# Substitutions in a minibinder against ribosomal protein bL17

An arginine on a helix of the target stands out in this site: the starting binder lays nonpolar side chains against it, forms a backbone hydrogen bond with it and holds a like-charged lysine nearby. The target is large ribosomal subunit protein bL17 from Actinomycetota, possibly a single domain of it, and the binder is an 84-residue minibinder. All structures and binding effects here are computed, not measured, and may be mistaken.

Target sequence: MVIPKKGRRFGGSSSKQKAIMRNLVVSLFENGKIKTTLPKAKYLRSFVDKLITMAKKDNLAARRNCIRLLGNTKAVQKLFNKIAPGMYERSSGFTRIVKYKNRSGDGAELVIMELLVK

Starting binder: SPEQEKRDREQAKEIINALIIALKPPAQENKRVGELVQKLKEERTVDAGIELIRFALKVIKDEEDREMLEELLELLEAIKARYQ

Modelled complex:
Amino acid sequence: MVIPKKGRRFGGSSSKQKAIMRNLVVSLFENGKIKTTLPKAKYLRSFVDKLITMAKKDNLAARRNCIRLLGNTKAVQKLFNKIAPGMYERSSGFTRIVKYKNRSGDGAELVIMELLVK
Amino acid sequence: SPEQEKRDREQAKEIINALIIALKPPAQENKRVGELVQKLKEERTVDAGIELIRFALKVIKDEEDREMLEELLELLEAIKARYQ
Repeated sequence: MVIPKKGRRFGGSSSKQKAIMRNLVVSLFENGKIKTTLPKAKYLRSFVDKLITMAKKDNLAARRNCIRLLGNTKAVQKLFNKIAPGMYERSSGFTRIVKYKNRSGDGAELVIMELLVK
Repeated sequence: SPEQEKRDREQAKEIINALIIALKPPAQENKRVGELVQKLKEERTVDAGIELIRFALKVIKDEEDREMLEELLELLEAIKARYQ
């Protein structure tokens, strides 16, 4: 079962790092692009690929799993209604990562990560 | 309390949204599920959500799908009981 039964808010919560990643994916689905660091973008790509691949099947189980993984019904709705249909012909390559600049101070490589449908 | 009522309203809103999203595929395959999903979309009430789940549990057989529905039913019934 993908939804916890007791002592929880619907949608669940996870470690701090996983919550940060979920929020970035939600923003990516809502806005079509995000600015983040290269390491985060590489990690997000695999998670996004998993979500989009599930959403292309578009059945009750896929919707249940995506609701649990994202914890945000607005983002899940956009994933199933707009993003996955716009990527039906694709089997991979759902996102593009483009270098944007280096952050001052620590020099972290900042990138723009974009969905390749909208 | 006012804070509990606010939390319950937000929880009910998310459960209603989740039901509408998750049950769209079975709504396309079963006319009565489709009618109840549409009623829930229009009314957006805890009672409409409970009615939808109770009927969906009669036709949905997958154990994990049923567990999700049973959990959502329990949550909506708890909210309803607090505000009778």

Every substitution is in the binder. Each mutant is made from, and compared with, the best design so far, called the parent.

## 1. E67V

E67, in binder helix 4, has no steady contact with the target. Judged against the parent, E67V confers greatly diminished predicted binding, and the starting design is kept. The mutant cannot be placed on the target with confidence. Contacts do not explain this, though β-branched valine suits a helix less well than glutamate and also removes a negative charge near a basic site.

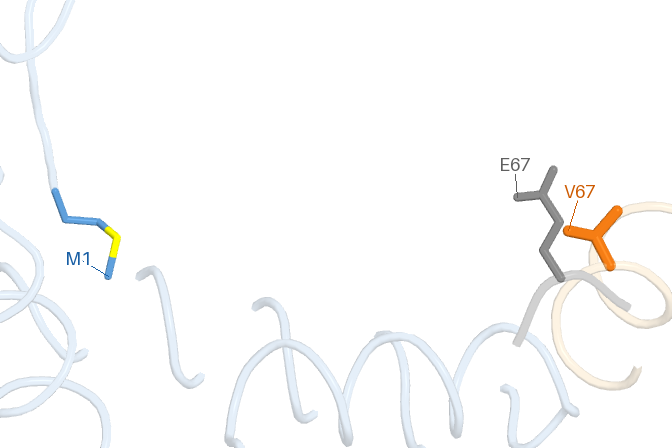
Close-up of E67V with target M1, showing the old side chain in gray, the new one in orange and the target residue in blue. Dashes in these pictures mark polar contacts in a single prediction; the text goes by what most predictions agree on, which may be fewer bonds.

## 2. L75N and A78P

L75 and A78 lie further along helix 4, and neither touches the target consistently. If we introduce L75N and A78P, the prediction is tighter binding, so this mutant becomes the parent. Neither new residue makes a steady contact at this stage, but binder N17 gains a hydrogen bond to target T73. Proline tends to interrupt helices, so a small structural adjustment may be responsible. Neither substitution can be credited separately.

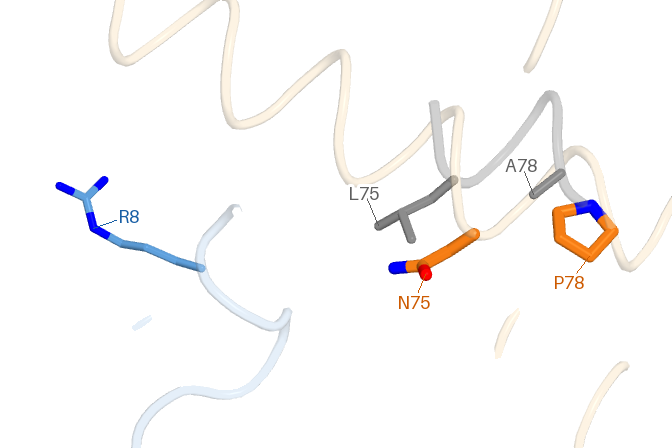
Close-up of L75N and A78P with target R8.

## 3. V46I and E70R

V46 in helix 3 and E70 in helix 4 both lack stable target contacts. Taken as a pair, V46I and E70R are expected to leave binding about as tight as the parent's, and they are not carried forward. The new side chains also stay clear of the target, which probably explains why even a charge reversal is tolerated.

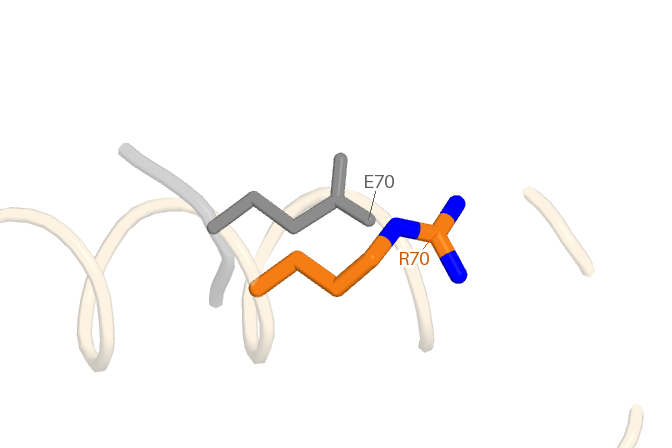
Close-up of E70R, with no target residue near enough to be drawn.

## 4. I21M

I21, in helix 1, nestles among target R63, I67, T73 and Q77 and forms a backbone hydrogen bond with R63. Once I21M is introduced, the design becomes a much weaker binder in the model, and the parent stands. No reliable binding arrangement emerges. Methionine is also hydrophobic, but it is longer and more flexible, which suggests that this pocket depends on the compact, branched shape of isoleucine.

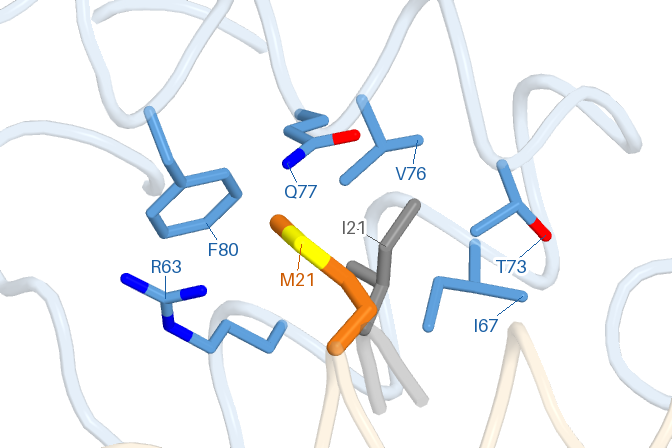
Close-up of I21M with target R63, I67, T73, V76, Q77 and F80.

## 5. D65E and E71L

In helix 4, D65 touches target L60 and forms a salt bridge with target R64, while E71 lies against target R9 and pairs with target R68. Predicted binding under D65E and E71L is severely impaired, and both are dropped. The mutant's position on the target is uncertain. Glutamate keeps the charge at 65 but extends it, and leucine at 71 cannot form a salt bridge. Either change could disturb the pairing with the target's arginines.

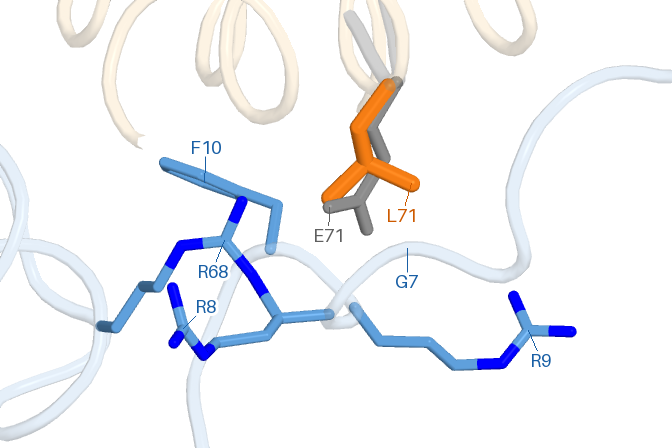
Close-up of E71L, with the mutant laid onto the parent's pose, showing target G7, R8, R9, F10 and R68.

## 6. E77Q

E77, in helix 4, makes no lasting contact with the target. Computed binding after E77Q remains comparable, and the parent is retained. Glutamine makes no lasting contact either, so the charge at this position appears to matter little.

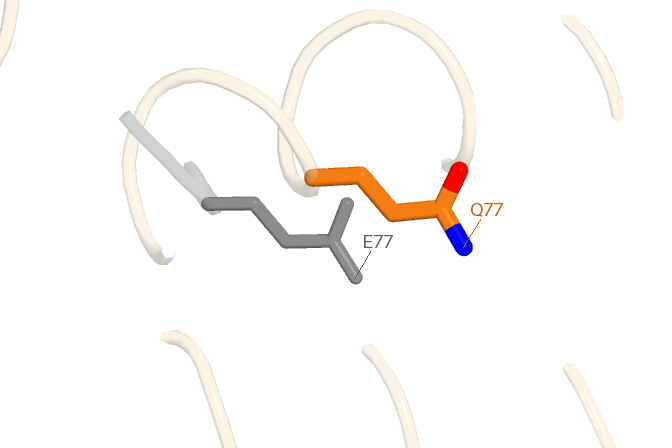
Close-up of E77Q, with no target residue near enough to be drawn.

## 7. I21D and M68L

I21 occupies the pocket formed by target R63, I67, T73 and Q77, and M68 in helix 4 rests against target R64. Judged against the parent, I21D with M68L confers sharply diminished predicted binding, and neither is kept. The model finds no dependable complex. Burying aspartate beside target I67 is probably costly even with R63 nearby, although M68L may also contribute.

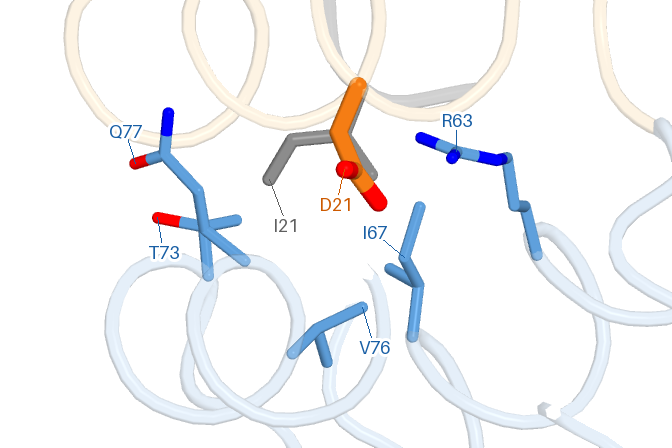
Close-up of I21D, with the mutant laid onto the parent's pose, showing target R63, I67, T73, V76 and Q77.

## 8. E14Q

E14, in helix 1, forms a hydrogen bond with target T73. If we introduce E14Q, we see far looser binding in the model, so glutamate stays. Q14 keeps the hydrogen bond and touches target V2, while binder M68 and E71 pick up contacts with target I3 and K5. However, binder N17 loses its hydrogen bond to T73. A charged carboxylate may support the polar arrangement around T73 better than a neutral amide, and the added contacts evidently do not compensate.

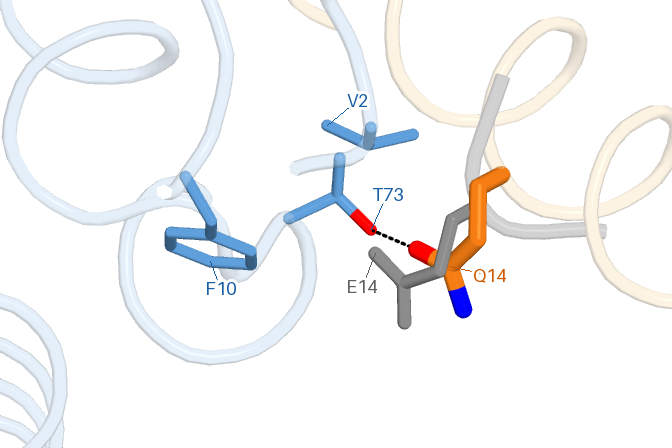
Close-up of E14Q with target V2, F10 and T73.

## 9. P26S

P26, in helix 1, sits against target L60. Taken alone, the P26S mutant is predicted to bind far less tightly than the parent, and it is set aside. It has no well-defined placement on the target. Serine offers leucine less nonpolar surface and frees a backbone that proline restrains, and either effect could account for the loss.

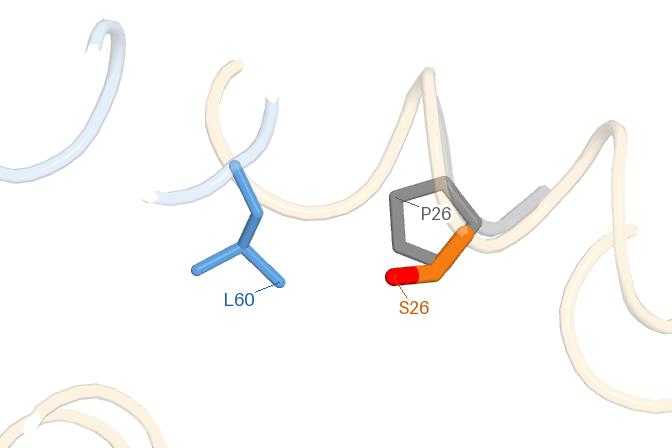
Close-up of P26S with target L60.

## 10. E14V and N17L

E14 and N17, a turn apart in helix 1, both form hydrogen bonds with target T73, and N17 also lies against it. Once E14V and N17L are introduced, the design becomes a much weaker predicted binder, leaving the parent in place. The complex is no longer modelled with confidence. Neither new side chain can form a hydrogen bond, so T73 probably needs polar partners, although the two effects cannot be separated.

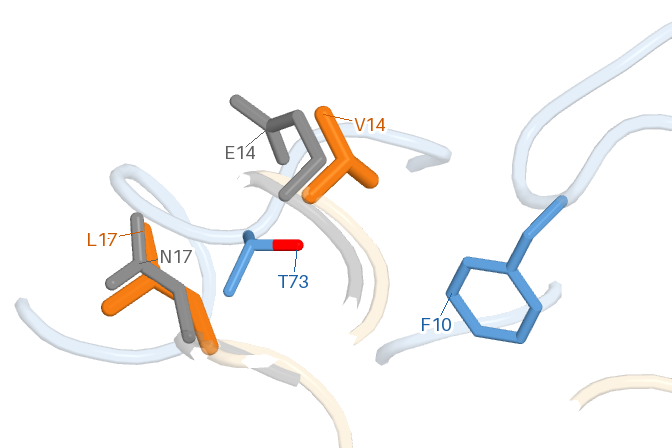
Close-up of E14V and N17L with target F10 and T73.

## 11. P25N

P25, in helix 1, contacts target N59 and R63. Modelled binding under P25N is strongly impaired, and proline is kept. No convincing bound arrangement is found. Asparagine could in principle form hydrogen bonds here, but the ring's shape and rigidity seem to be worth more.

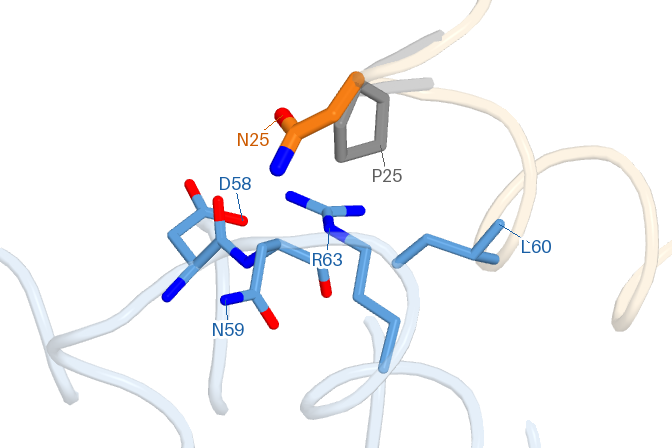
Close-up of P25N, with the mutant laid onto the parent's pose, showing target D58, N59, L60 and R63.

## 12. L72V

L72, in helix 4, meets target F10, which lies in a loop near the target's N terminus. Predicted binding after L72V deteriorates greatly, and the parent is unchanged. The mutant cannot be positioned reliably. Valine is shorter and less favorable in a helix, so it may fail to reach the aromatic ring or may unsettle helix 4.

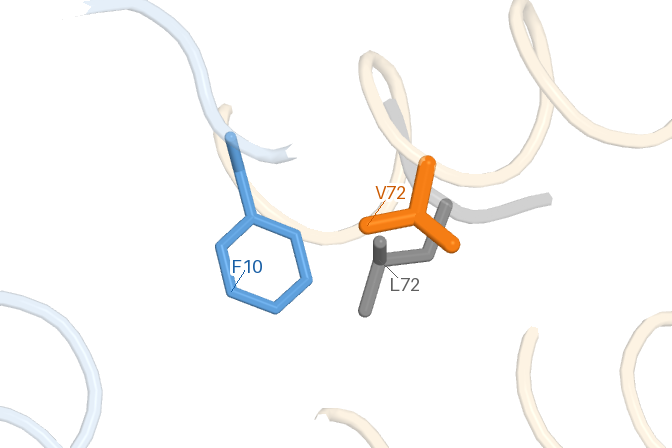
Close-up of L72V with target F10.

## 13. M68F

M68 touches target R64 from helix 4. Judged against the parent, M68F confers improved predicted binding, and this mutant becomes the new parent. F68 keeps the R64 contact and also reaches target I67 and R68, while binder E14 gains a hydrogen bond to the backbone of target T73. The broad, rigid ring probably suits a surface made of isoleucine and the long side chains of arginines.

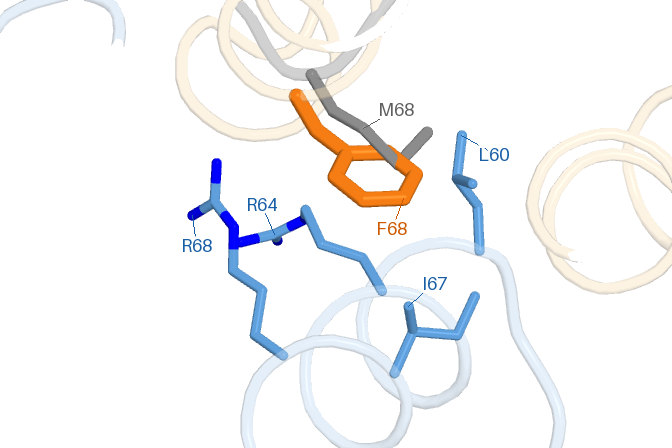
Close-up of M68F with target L60, R64, I67 and R68.

## 14. P26W and L72W

P26 contacts target L60, and L72 contacts target F10. If we introduce P26W and L72W, the expected result is much looser binding, and neither is adopted. The model yields no trustworthy complex. Tryptophan may be too bulky at one or both sites. Together with P26S and L72V, this suggests a need for close fit at these positions, though neither tryptophan is tested alone.

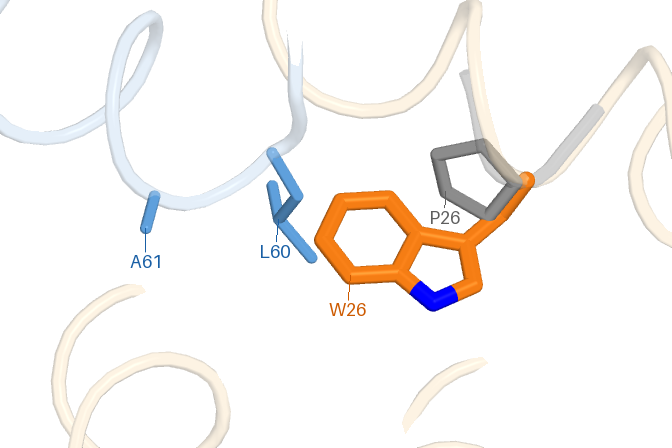
Close-up of P26W, with the mutant laid onto the parent's pose, showing target L60 and A61.

## 15. I21Y

In the current parent, I21 still contacts target R63, I67, T73 and Q77 and keeps its backbone hydrogen bond with R63. Taken alone, the I21Y mutant is computed to bind far less tightly, so isoleucine remains. Y21 keeps the backbone bond, adds hydrogen bonds to target R63 and N81, and reaches target V76 and F80. It gives up I67 and T73, however, and binder E14 loses all contact with T73. The larger ring probably shifts helix 1 away from that threonine.

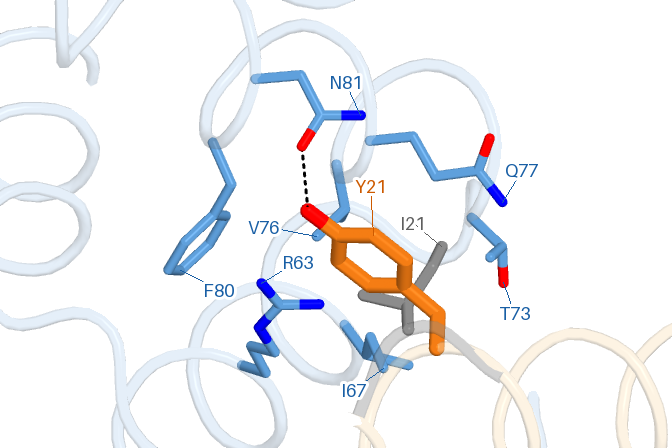
Close-up of I21Y with target R63, I67, T73, V76, Q77, F80 and N81.

## 16. N17Q and I21H

N17 lies against target T73 and forms a hydrogen bond with it, while I21 fills the adjacent pocket by target R63 and I67. Once N17Q and I21H are introduced, the design becomes a far weaker binder by prediction, and the parent is kept. H21 retains isoleucine's contacts, adds a hydrogen bond to R63 and touches target V76 and F80. Q17 still touches T73 but loses the hydrogen bond, and binder E14 again parts from T73. Either substitution could be responsible, but as with I21Y, new contacts at 21 do not appear to offset the losses at T73.

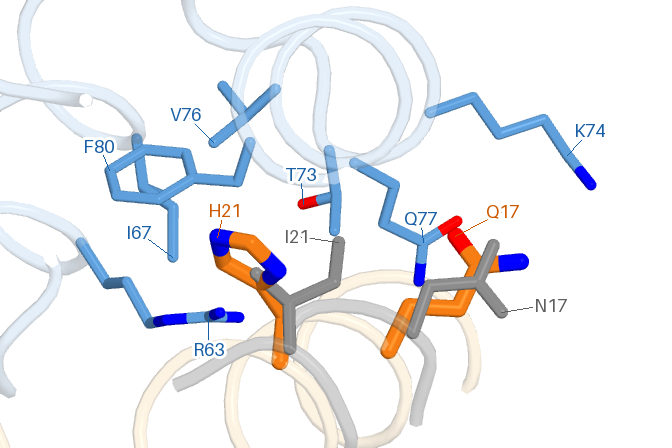
Close-up of I21H and N17Q with target R63, I67, T73, K74, V76, Q77 and F80.

## The final design

The best design is mutant 13, which carries M68F, L75N and A78P. Its interface is modelled with confidence, and its predicted binding is far better than that of the starting design.

Final binder: SPEQEKRDREQAKEIINALIIALKPPAQENKRVGELVQKLKEERTVDAGIELIRFALKVIKDEEDREFLEELLENLEPIKARYQ

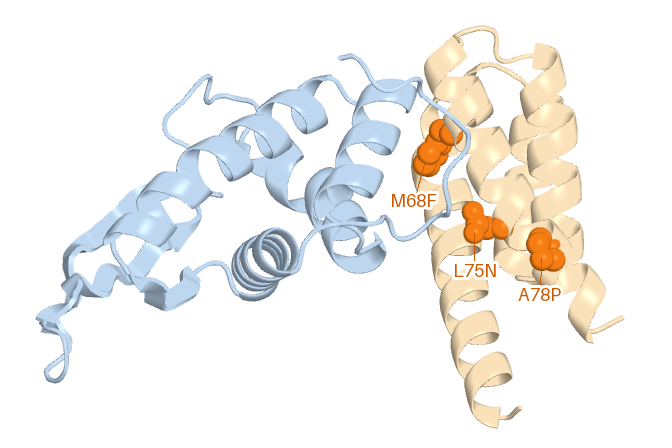
The whole final complex, with the target in pale blue, the binder in pale orange and side chains that differ from the start as orange spheres.

## What the target wants from a binder

On binder helix 1, the predictions favor a compact, branched hydrophobic residue at 21, against target R63 and I67. Isoleucine outperforms every mutant with a longer, aromatic or charged residue there. They also favor E14 and N17 as hydrogen-bonding partners for target T73, and prolines at 25 and 26 against target N59, R63 and L60.

On helix 4, they favor an aromatic ring at 68, spanning target R64, I67 and R68, and leucine at 72 against target F10, which binder I15, A18 and N75 also touch in the final model. Acidic residues complement the target's arginines: binder E64 and D65 pair with R64, and binder E71 pairs with R8 and R68. N75 and P78 are supported only as a pair.

The predictions argue against trading the T73 hydrogen bonds for contacts elsewhere, replacing either proline in helix 1, resizing L72, or altering D65 and E71 together. Positions 46, 70 and 77 tolerate the substitutions tried, but E67V cautions that a residue without steady target contact is not always free to change.